Editing a nanobody against a 14-3-3 domain-containing protein

A tyrosine, set among hydrophobic and acidic side chains on a mostly helical surface, is the landmark of this site on a 14-3-3 domain-containing protein. The binder was a 112-residue nanobody. All structures and binding effects described here were computed, and none was measured at the bench.

Target: MKGDYHRYLAEFQHTDDRKKSSNDALEAYKSAQTIASQELPPTHPIRLGLALNFSVFYYEIMSSPDRACHLAKQAFDDAIAELDTLSEESYKDSTLIMQLLRDNLTLWTSDQDENPSGTGEDPQVEDL

Starting nanobody: EVQLVESGGGLVQAGGSLRLSCVASGITSLTGLHAWYRQPPGNERDWVATIFDDFTAYADSVKGRFTVSRDNAKNTLYLQMNSLEPEDTATYYCWDVRNRIWGQGTLVTVSS

Structure prediction before any mutation:
């Protein structure tokens, strides 16, 4: 019984550390997103890759599938609307990331329909 | 040499329909990412529609009226334009994003 109390405290401390680290990561992602949106076209592989990883962070770490889907869809749609900004040099990287964004959107909307409480297995989410 | 050739433009009355074609000549594959753009007289090119494998997307101004499609056997990209309005008057271009090739354009004039 006393040993269970020490284990409880350790688990609580791990949870608190994860929340603090998650807040730091969230602020870093928001800052990077602002800079990328100001400096890079929506087809740029750095901007797309950031959107992919940020959407995965919302889905996997923040347990916010609605925000994850919204961010991924917005990044995909913005790139589609401005394909004339896509360089030949970036074509393979950018189109690969766009495919990953679409794959995640398909997966995440299917999971919400089939597993509304989140009781199913976690399928492999694609990131960089 | 690889070229894209648009056709099907012309004069049409408002409410009418046209189907534009974009035929690839040479060794341009129409797989992957392709788009339609338009340039109204005296203005810059505006995005119209995109096809990316089996996914399609449209500018808000043409949603529900325009449909992009592809026939891979004919190396041809299509833009079906319904319920045309005078504001749709423009030169229409197809764009091969991978190869960075524009067609020469086909003029669409919509009269009131």
């Amino acid at each position: 019984m006393k040993g269970d109390y020490h284990r409880y405290l350790a688990e609580f401390q791990h949870t608190d550390d994860r929340k603090k680290s998650s807040n730091d990561a969230l602020e870093a992602y928001k800052s990077a997103q602002t800079i990328a949106s100001q400096e890079l076209p929506p087809t740029h592989p750095i901007r797309l890759g950031l959107a992919l990883n940020f959407s995965v962070f919302y889905y996997e770490i923040m347990s916010s599938p609605d925000r994850a889907c919204h961010l991924a869809k917005q990044a995909f749609d913005d790139a589609i609307a401005e394909l004339d900004t896509l360089s030949e040099e970036s074509y393979k990287d950018s189109t690969l990331i766009m495919q990953l964004l679409r794959d995640n959107l398909t997966l995440w909307t299917s999971d919400q329909d089939e597993n509304p409480s989140g009781t199913g297995e976690d399928p492999q989410v694609e990131d960089l | 040499e690889v070229q894209l050739v648009e056709s099907g433009g012309g004069l049409v009355q408002a409410g009418g329909s046209l189907r534009l074609s974009c035929v690839a000549s040479g060794i341009t594959s129409l797989t992957g990412l392709h788009a339609w753009y338009r340039q109204p007289p005296g203005n810059e090119r505006d995005w119209v529609a995109t096809i990316f494998d089996d996914f399609t997307a449209y500018a808000d101004s043409v949603k529900g009226r325009f449909t992009v499609s592809r026939d891979n056997a004919k190396n041809t990209l299509y833009l079906q334009m319904n319920s045309l309005e005078p504001e749709d008057t423009a030169t229409y271009y197809c764009w091969d994003v991978r190869n960075r090739i524009w067609g020469q354009g086909t003029l669409v004039t919509v009269s009131s």

Numbering is sequential along each chain rather than by an antibody scheme. At the start, the binder's L33, V97 and R98 gathered around that tyrosine, the target's Y91. Binder W47 and T50 lay on target I80, and binder F52 and F55 on target F76. Each trial edited the best design so far, called the reference, and was compared with it.

1. Here's my read on L33K: probably a large loss in affinity. The CDR1 leucine had rested on the target's L83 and Y91, and with lysine the complex could not be modelled reliably. A charge was presumably costly against such hydrophobic neighbours. The starting design remained the reference.

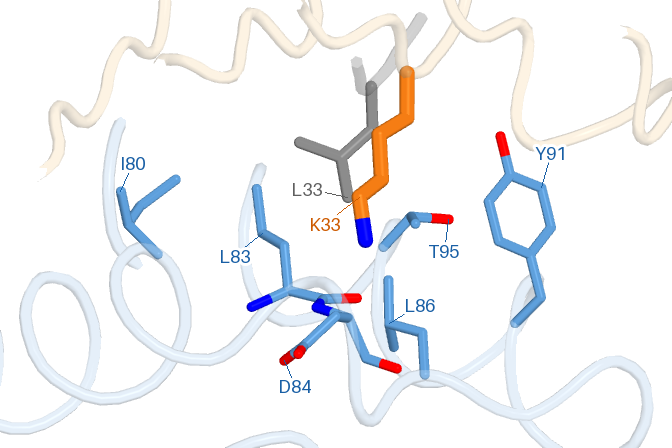
L33K near target L83 and Y91, with the old side chain gray, the new one orange and target residues blue. Only one of the repeated predictions is pictured each time, with dashes for its possible hydrogen bonds; the text follows the consensus of the predictions, so the two can differ.

2. Modeling suggested that, upon F52H and R98H together, the binder lost affinity. F52 in CDR2 had lain against target F76, T95, M98 and Q99, and R98 in CDR3 against Y91. No dependable pose emerged, and both edits were dropped. Histidine may have been too small and polar for the phenylalanine's place, but the pairing hid which edit was responsible.

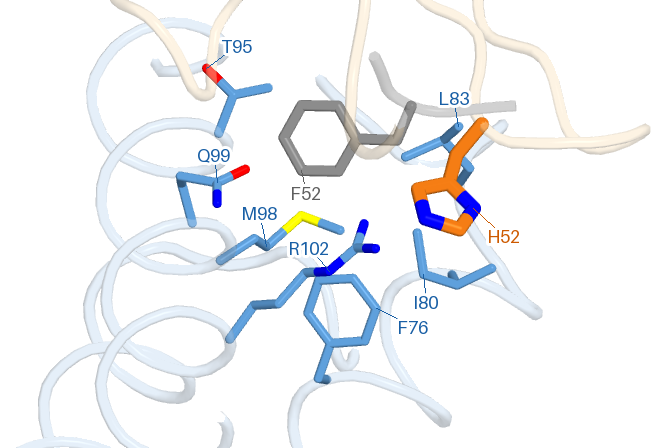
F52H among target F76, T95, M98 and Q99.

3. The R98V variant seemed, by prediction, to bind less strongly than the reference. Its placement on the target was uncertain, and arginine stayed. Arginine can lay its long chain and flat guanidinium group along an aromatic ring, and valine probably lacked the reach to do that with target Y91.

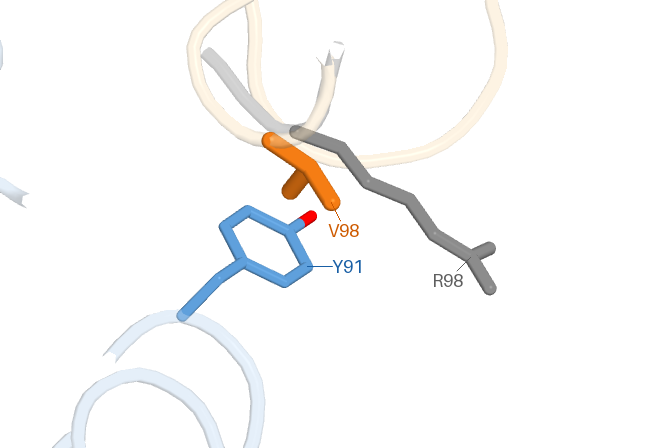
R98V beside target Y91, with the variant laid onto the earlier design's pose.

4. My read on V97I was a predicted loss in affinity. The CDR3 valine had nestled among target L83, L86 and Y91. Isoleucine adds only one carbon, yet the binder no longer settled convincingly, which hinted at little spare room. Valine was kept.

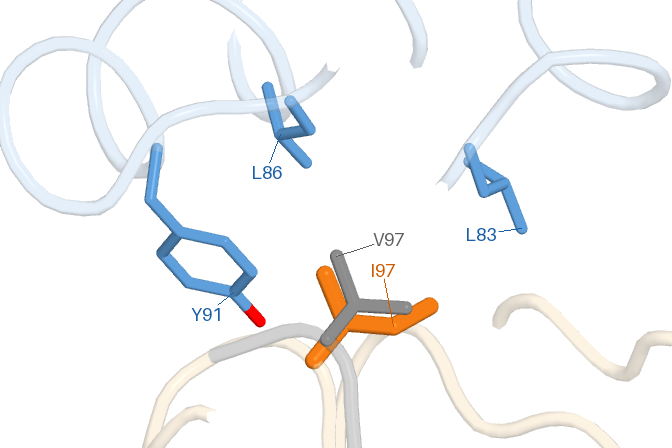
V97I next to target L83, L86 and Y91.

5. Modeling suggested that F52N cost the binder affinity. A small polar amide replaced the ring that had covered target F76, T95, M98 and Q99, and no clear binding mode remained. That largely nonpolar patch apparently needed more cover, and the edit was discarded.

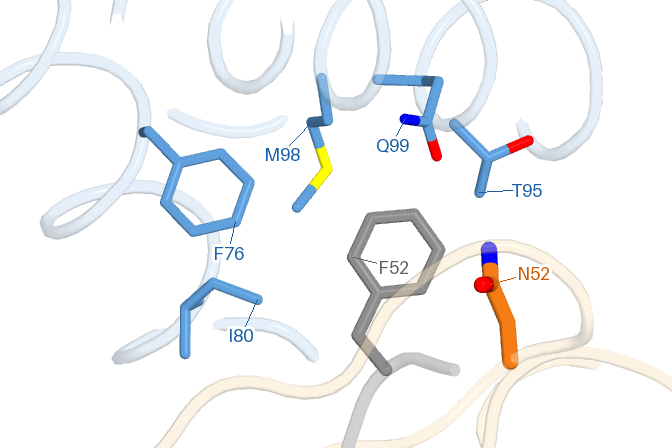
F52N facing target F76, T95, M98 and Q99.

6. It seemed that the variant with T50D and V97G would bind far less strongly than the reference. T50 in CDR2 had touched target I80 and L83, so aspartate brought a charge to a greasy spot, while glycine removed the side chain that met L83, L86 and Y91. Either could explain the lack of a credible model. Neither was kept.

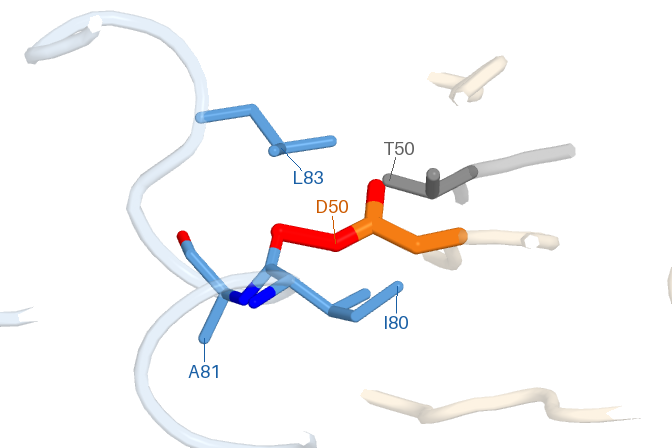
T50D near target I80, A81 and L83.

7. My read on L33I was a predicted gain in affinity, and this variant became the reference. Residue 33 gave up target L83 and Y91 for T95. Elsewhere the binder's Y37 gained a hydrogen bond to target D84, and its W95 and W102 came to rest against that same aspartate. Moving the side-chain branch closer to the backbone may have let the nanobody seat differently, bringing framework and CDR3 residues into play.

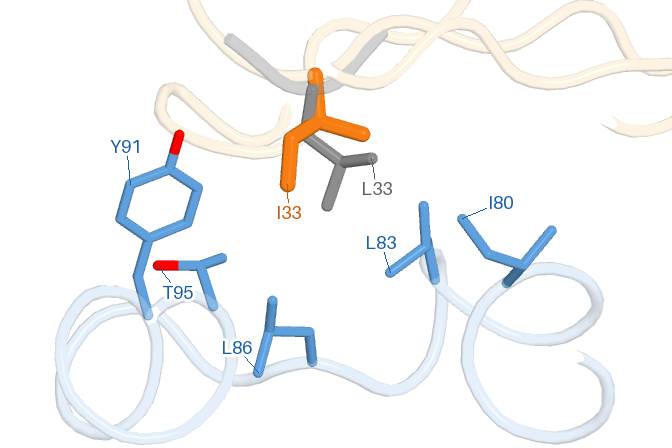
L33I among target L83, Y91 and T95.

8. Modeling suggested that, upon I33T, the binder roughly retained its affinity. Threonine lost the contact with target T95 and only grazed L83, so that T95 contact was probably worth little. Both residues branch at the beta carbon, and this shape may have mattered more than hydrophobic bulk. With no clear gain, isoleucine stayed.

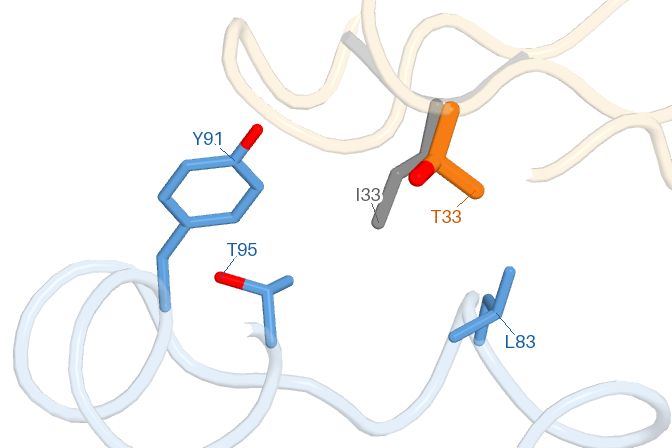
I33T near target L83, Y91 and T95.

9. The F52I variant was predicted to bind far less strongly than the reference. By now the binder's F52 sat against target F76, I80, M98 and Q99, and isoleucine left the pose unresolved. Hydrophobicity alone was apparently not enough without a broad, flat ring, and phenylalanine remained.

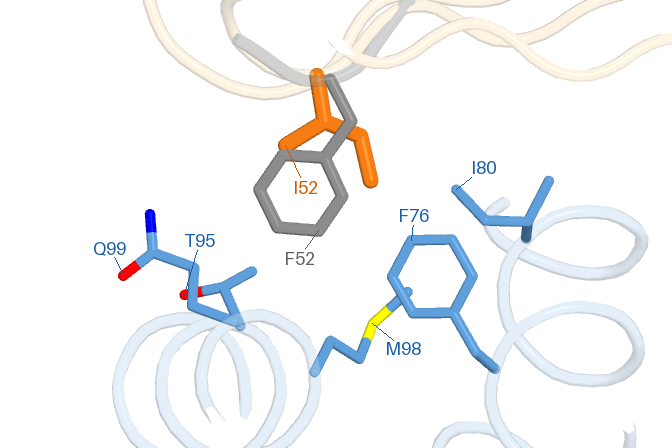
F52I near target F76, I80, M98 and Q99, with the variant laid onto the earlier design's pose.

10. Here's my read on D53V with F55P: probably a large loss in affinity. In CDR2, D53 had hydrogen-bonded to target Q99, and F55 had leaned on F76 and R102. Valine cannot make that side-chain bond, and proline both removes the aromatic ring and constrains the backbone. The variant found no reliable pose and was dropped, with the two effects inseparable.

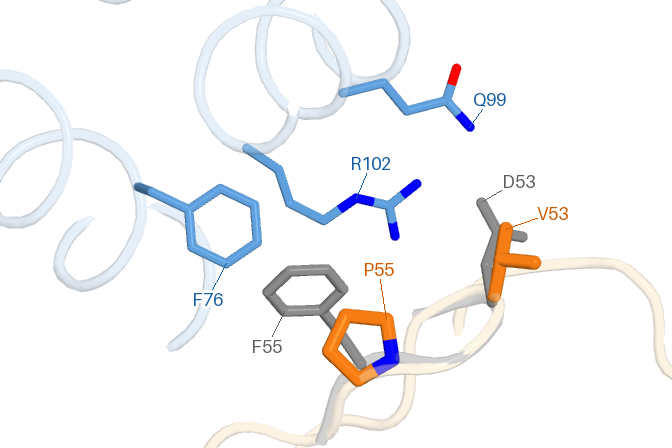
F55P and D53V near target F76, Q99 and R102, with the variant laid onto the earlier design's pose.

11. Modeling suggested that D54G and W95R together sharply reduced affinity. The binder's D54 in CDR2 had made no lasting contact, whereas its W95 in CDR3 had lain against target D84. Arginine might look a natural partner for an aspartate, but no trustworthy complex formed. I suspected the loss of the tryptophan's surface, though glycine could also have loosened CDR2. Both edits were left behind.

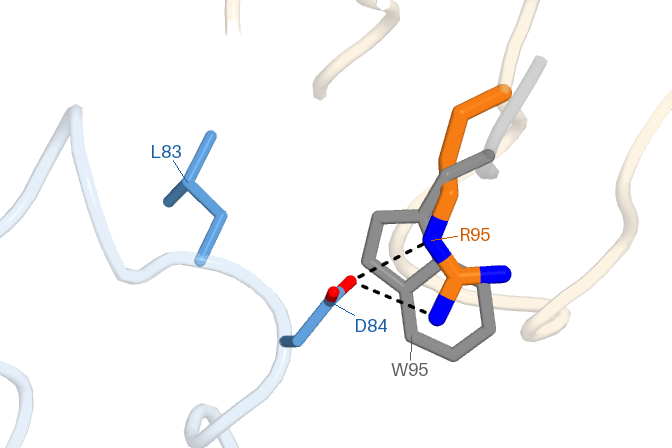
W95R beside target L83 and D84.

12. The variant with T31G and F55Y seemed, in the models, to bind more strongly, and it became the reference. Residue 31 in CDR1 had no persistent contact before or after, and Y55 met target F76 and R102 just as phenylalanine had. The contacts therefore did not explain the gain. A hydroxyl might suit the polar surroundings of R102, or glycine might ease CDR1, but neither edit was tested alone.

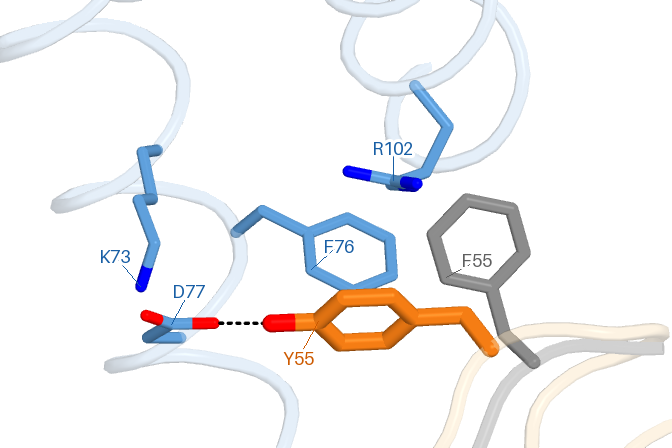
F55Y near target K73, F76, D77 and R102.

13. My read on V97M was a large predicted loss in affinity. The valine had been touching target L83 and Y91, and the longer, flexible methionine gave no convincing pose. As with isoleucine, the space seemed too tight for anything bigger, and the reference stood.

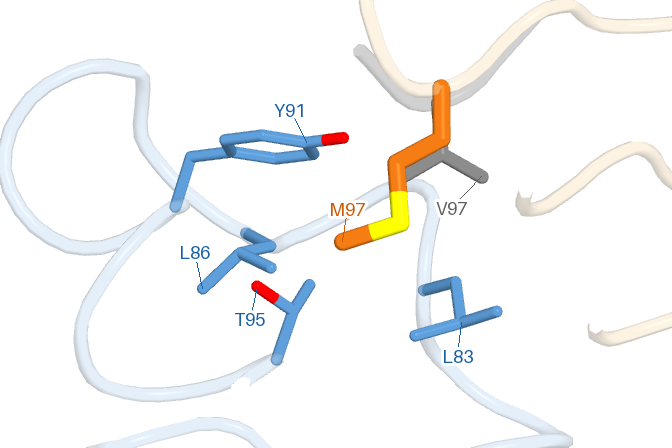
V97M among target L83, L86, Y91 and T95.

14. Modeling suggested that, upon V97A, the binder lost affinity. Alanine still reached target Y91 but no longer L83. The binder's I33 and W95 picked up contact with L83 instead, while its Y37 lost the hydrogen bond to D84. The interface seemed to have shifted to fill the gap, at a price. Valine stayed, having fared better than both larger and smaller residues.

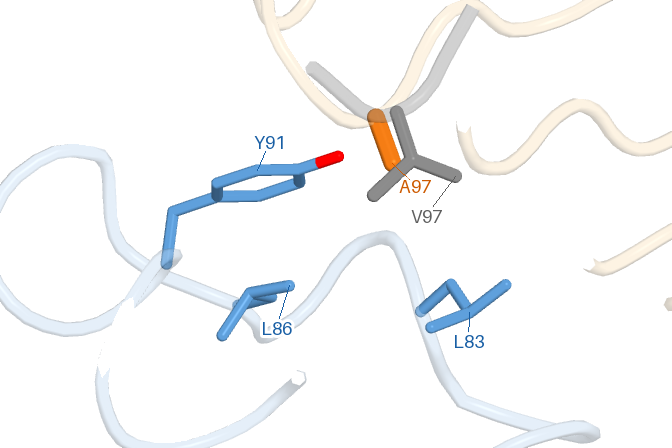
V97A next to target L83, L86 and Y91.

15. It seemed that the variant with F52L and D53S would bind far less strongly than the reference. F52 had covered target F76, I80, M98 and Q99, while D53 by then only brushed Q99. The variant could not be placed with any certainty and was dropped. Given the result with isoleucine at 52, the missing ring was the likelier cause, although serine could have contributed.

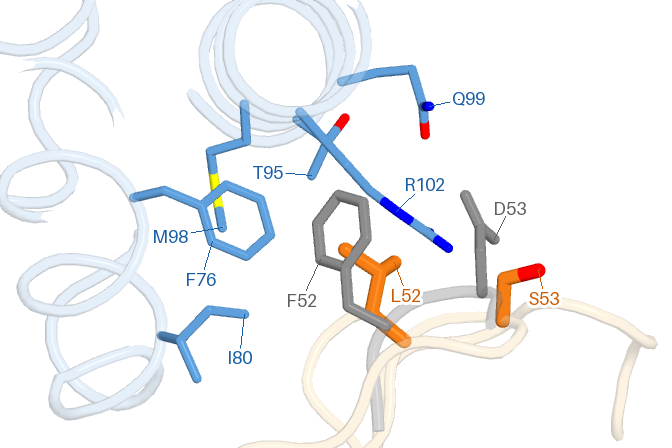
F52L and D53S near target F76, I80, M98 and Q99.

16. Here's my read on Y55A: probably a loss in affinity. The binder adopted a different pose, in which A55 touched target I80 and L83 instead of the tyrosine's partners, F76 and R102. The ring had plausibly helped fix the binder's orientation, and it was retained.

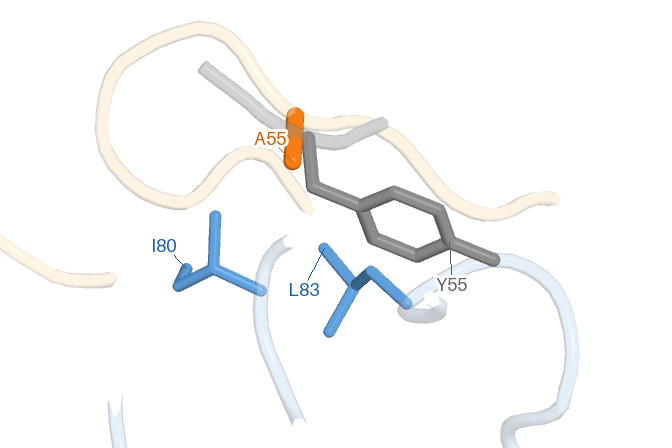
Y55A near target I80 and L83, with the old binder laid onto the new pose.

17. Modeling suggested that, upon F52W, the binder gained affinity, and the edit was kept. Tryptophan held on to target F76, M98 and Q99 and exchanged I80 for T95, while the binder's T50 lost a hydrogen bond to the I80 backbone. The larger ring probably covered the patch well enough to outweigh that loss, in keeping with the poorer showing of smaller residues here.

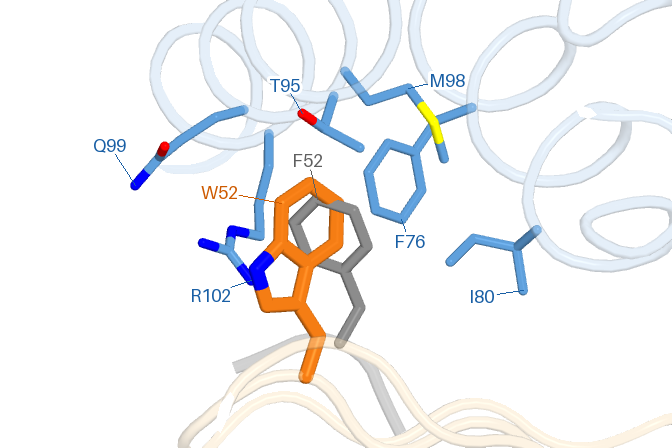
F52W among target F76, I80, T95, M98 and Q99.

The best design overall came from trial 17 and carried T31G, L33I, F52W and F55Y. It was predicted to bind far better than the starting nanobody, although its modelled interface was only moderately confident.

Final nanobody: EVQLVESGGGLVQAGGSLRLSCVASGITSLGGIHAWYRQPPGNERDWVATIWDDYTAYADSVKGRFTVSRDNAKNTLYLQMNSLEPEDTATYYCWDVRNRIWGQGTLVTVSS

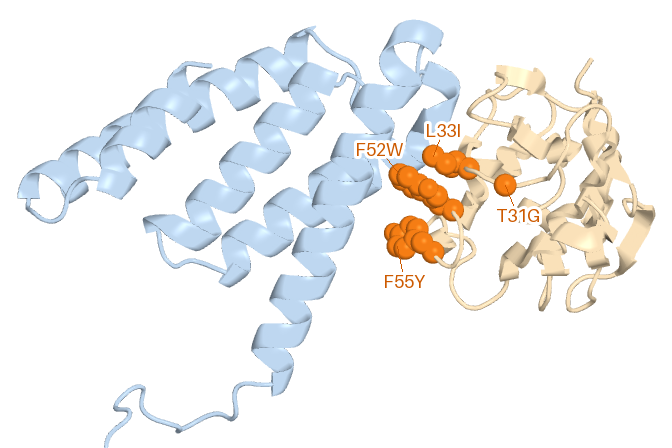
The whole final complex, with the target pale blue, the binder pale orange and the side chains that differ from the start as orange spheres.

For this target, the predictions favored aromatic rings in CDR2: tryptophan at binder position 52 over target F76, T95, M98 and Q99, and tyrosine or phenylalanine at 55 against F76 and R102. Around target L83 and Y91 they favored a close fit, with valine at binder 97 and arginine at 98 along the tyrosine. At binder 33, a beta-branched isoleucine or threonine did best.

The rest of the interface was less well tested. The binder's W47 and T50 covered target I80, and its Y37, W95 and W102 surrounded D84. Binder Y37 hydrogen-bonded to D84, and both Y37 and W95 to the L83 backbone, while binder R100 bonded to the L86 backbone and lay against E88.

The predictions argued against lysine at 33, smaller or aliphatic residues at 52, alanine at 55, valine at 98, and any of the size changes tried at 97. New charges at 50 and 95 and proline at 55 also looked unfavorable, though each was tried only alongside another edit.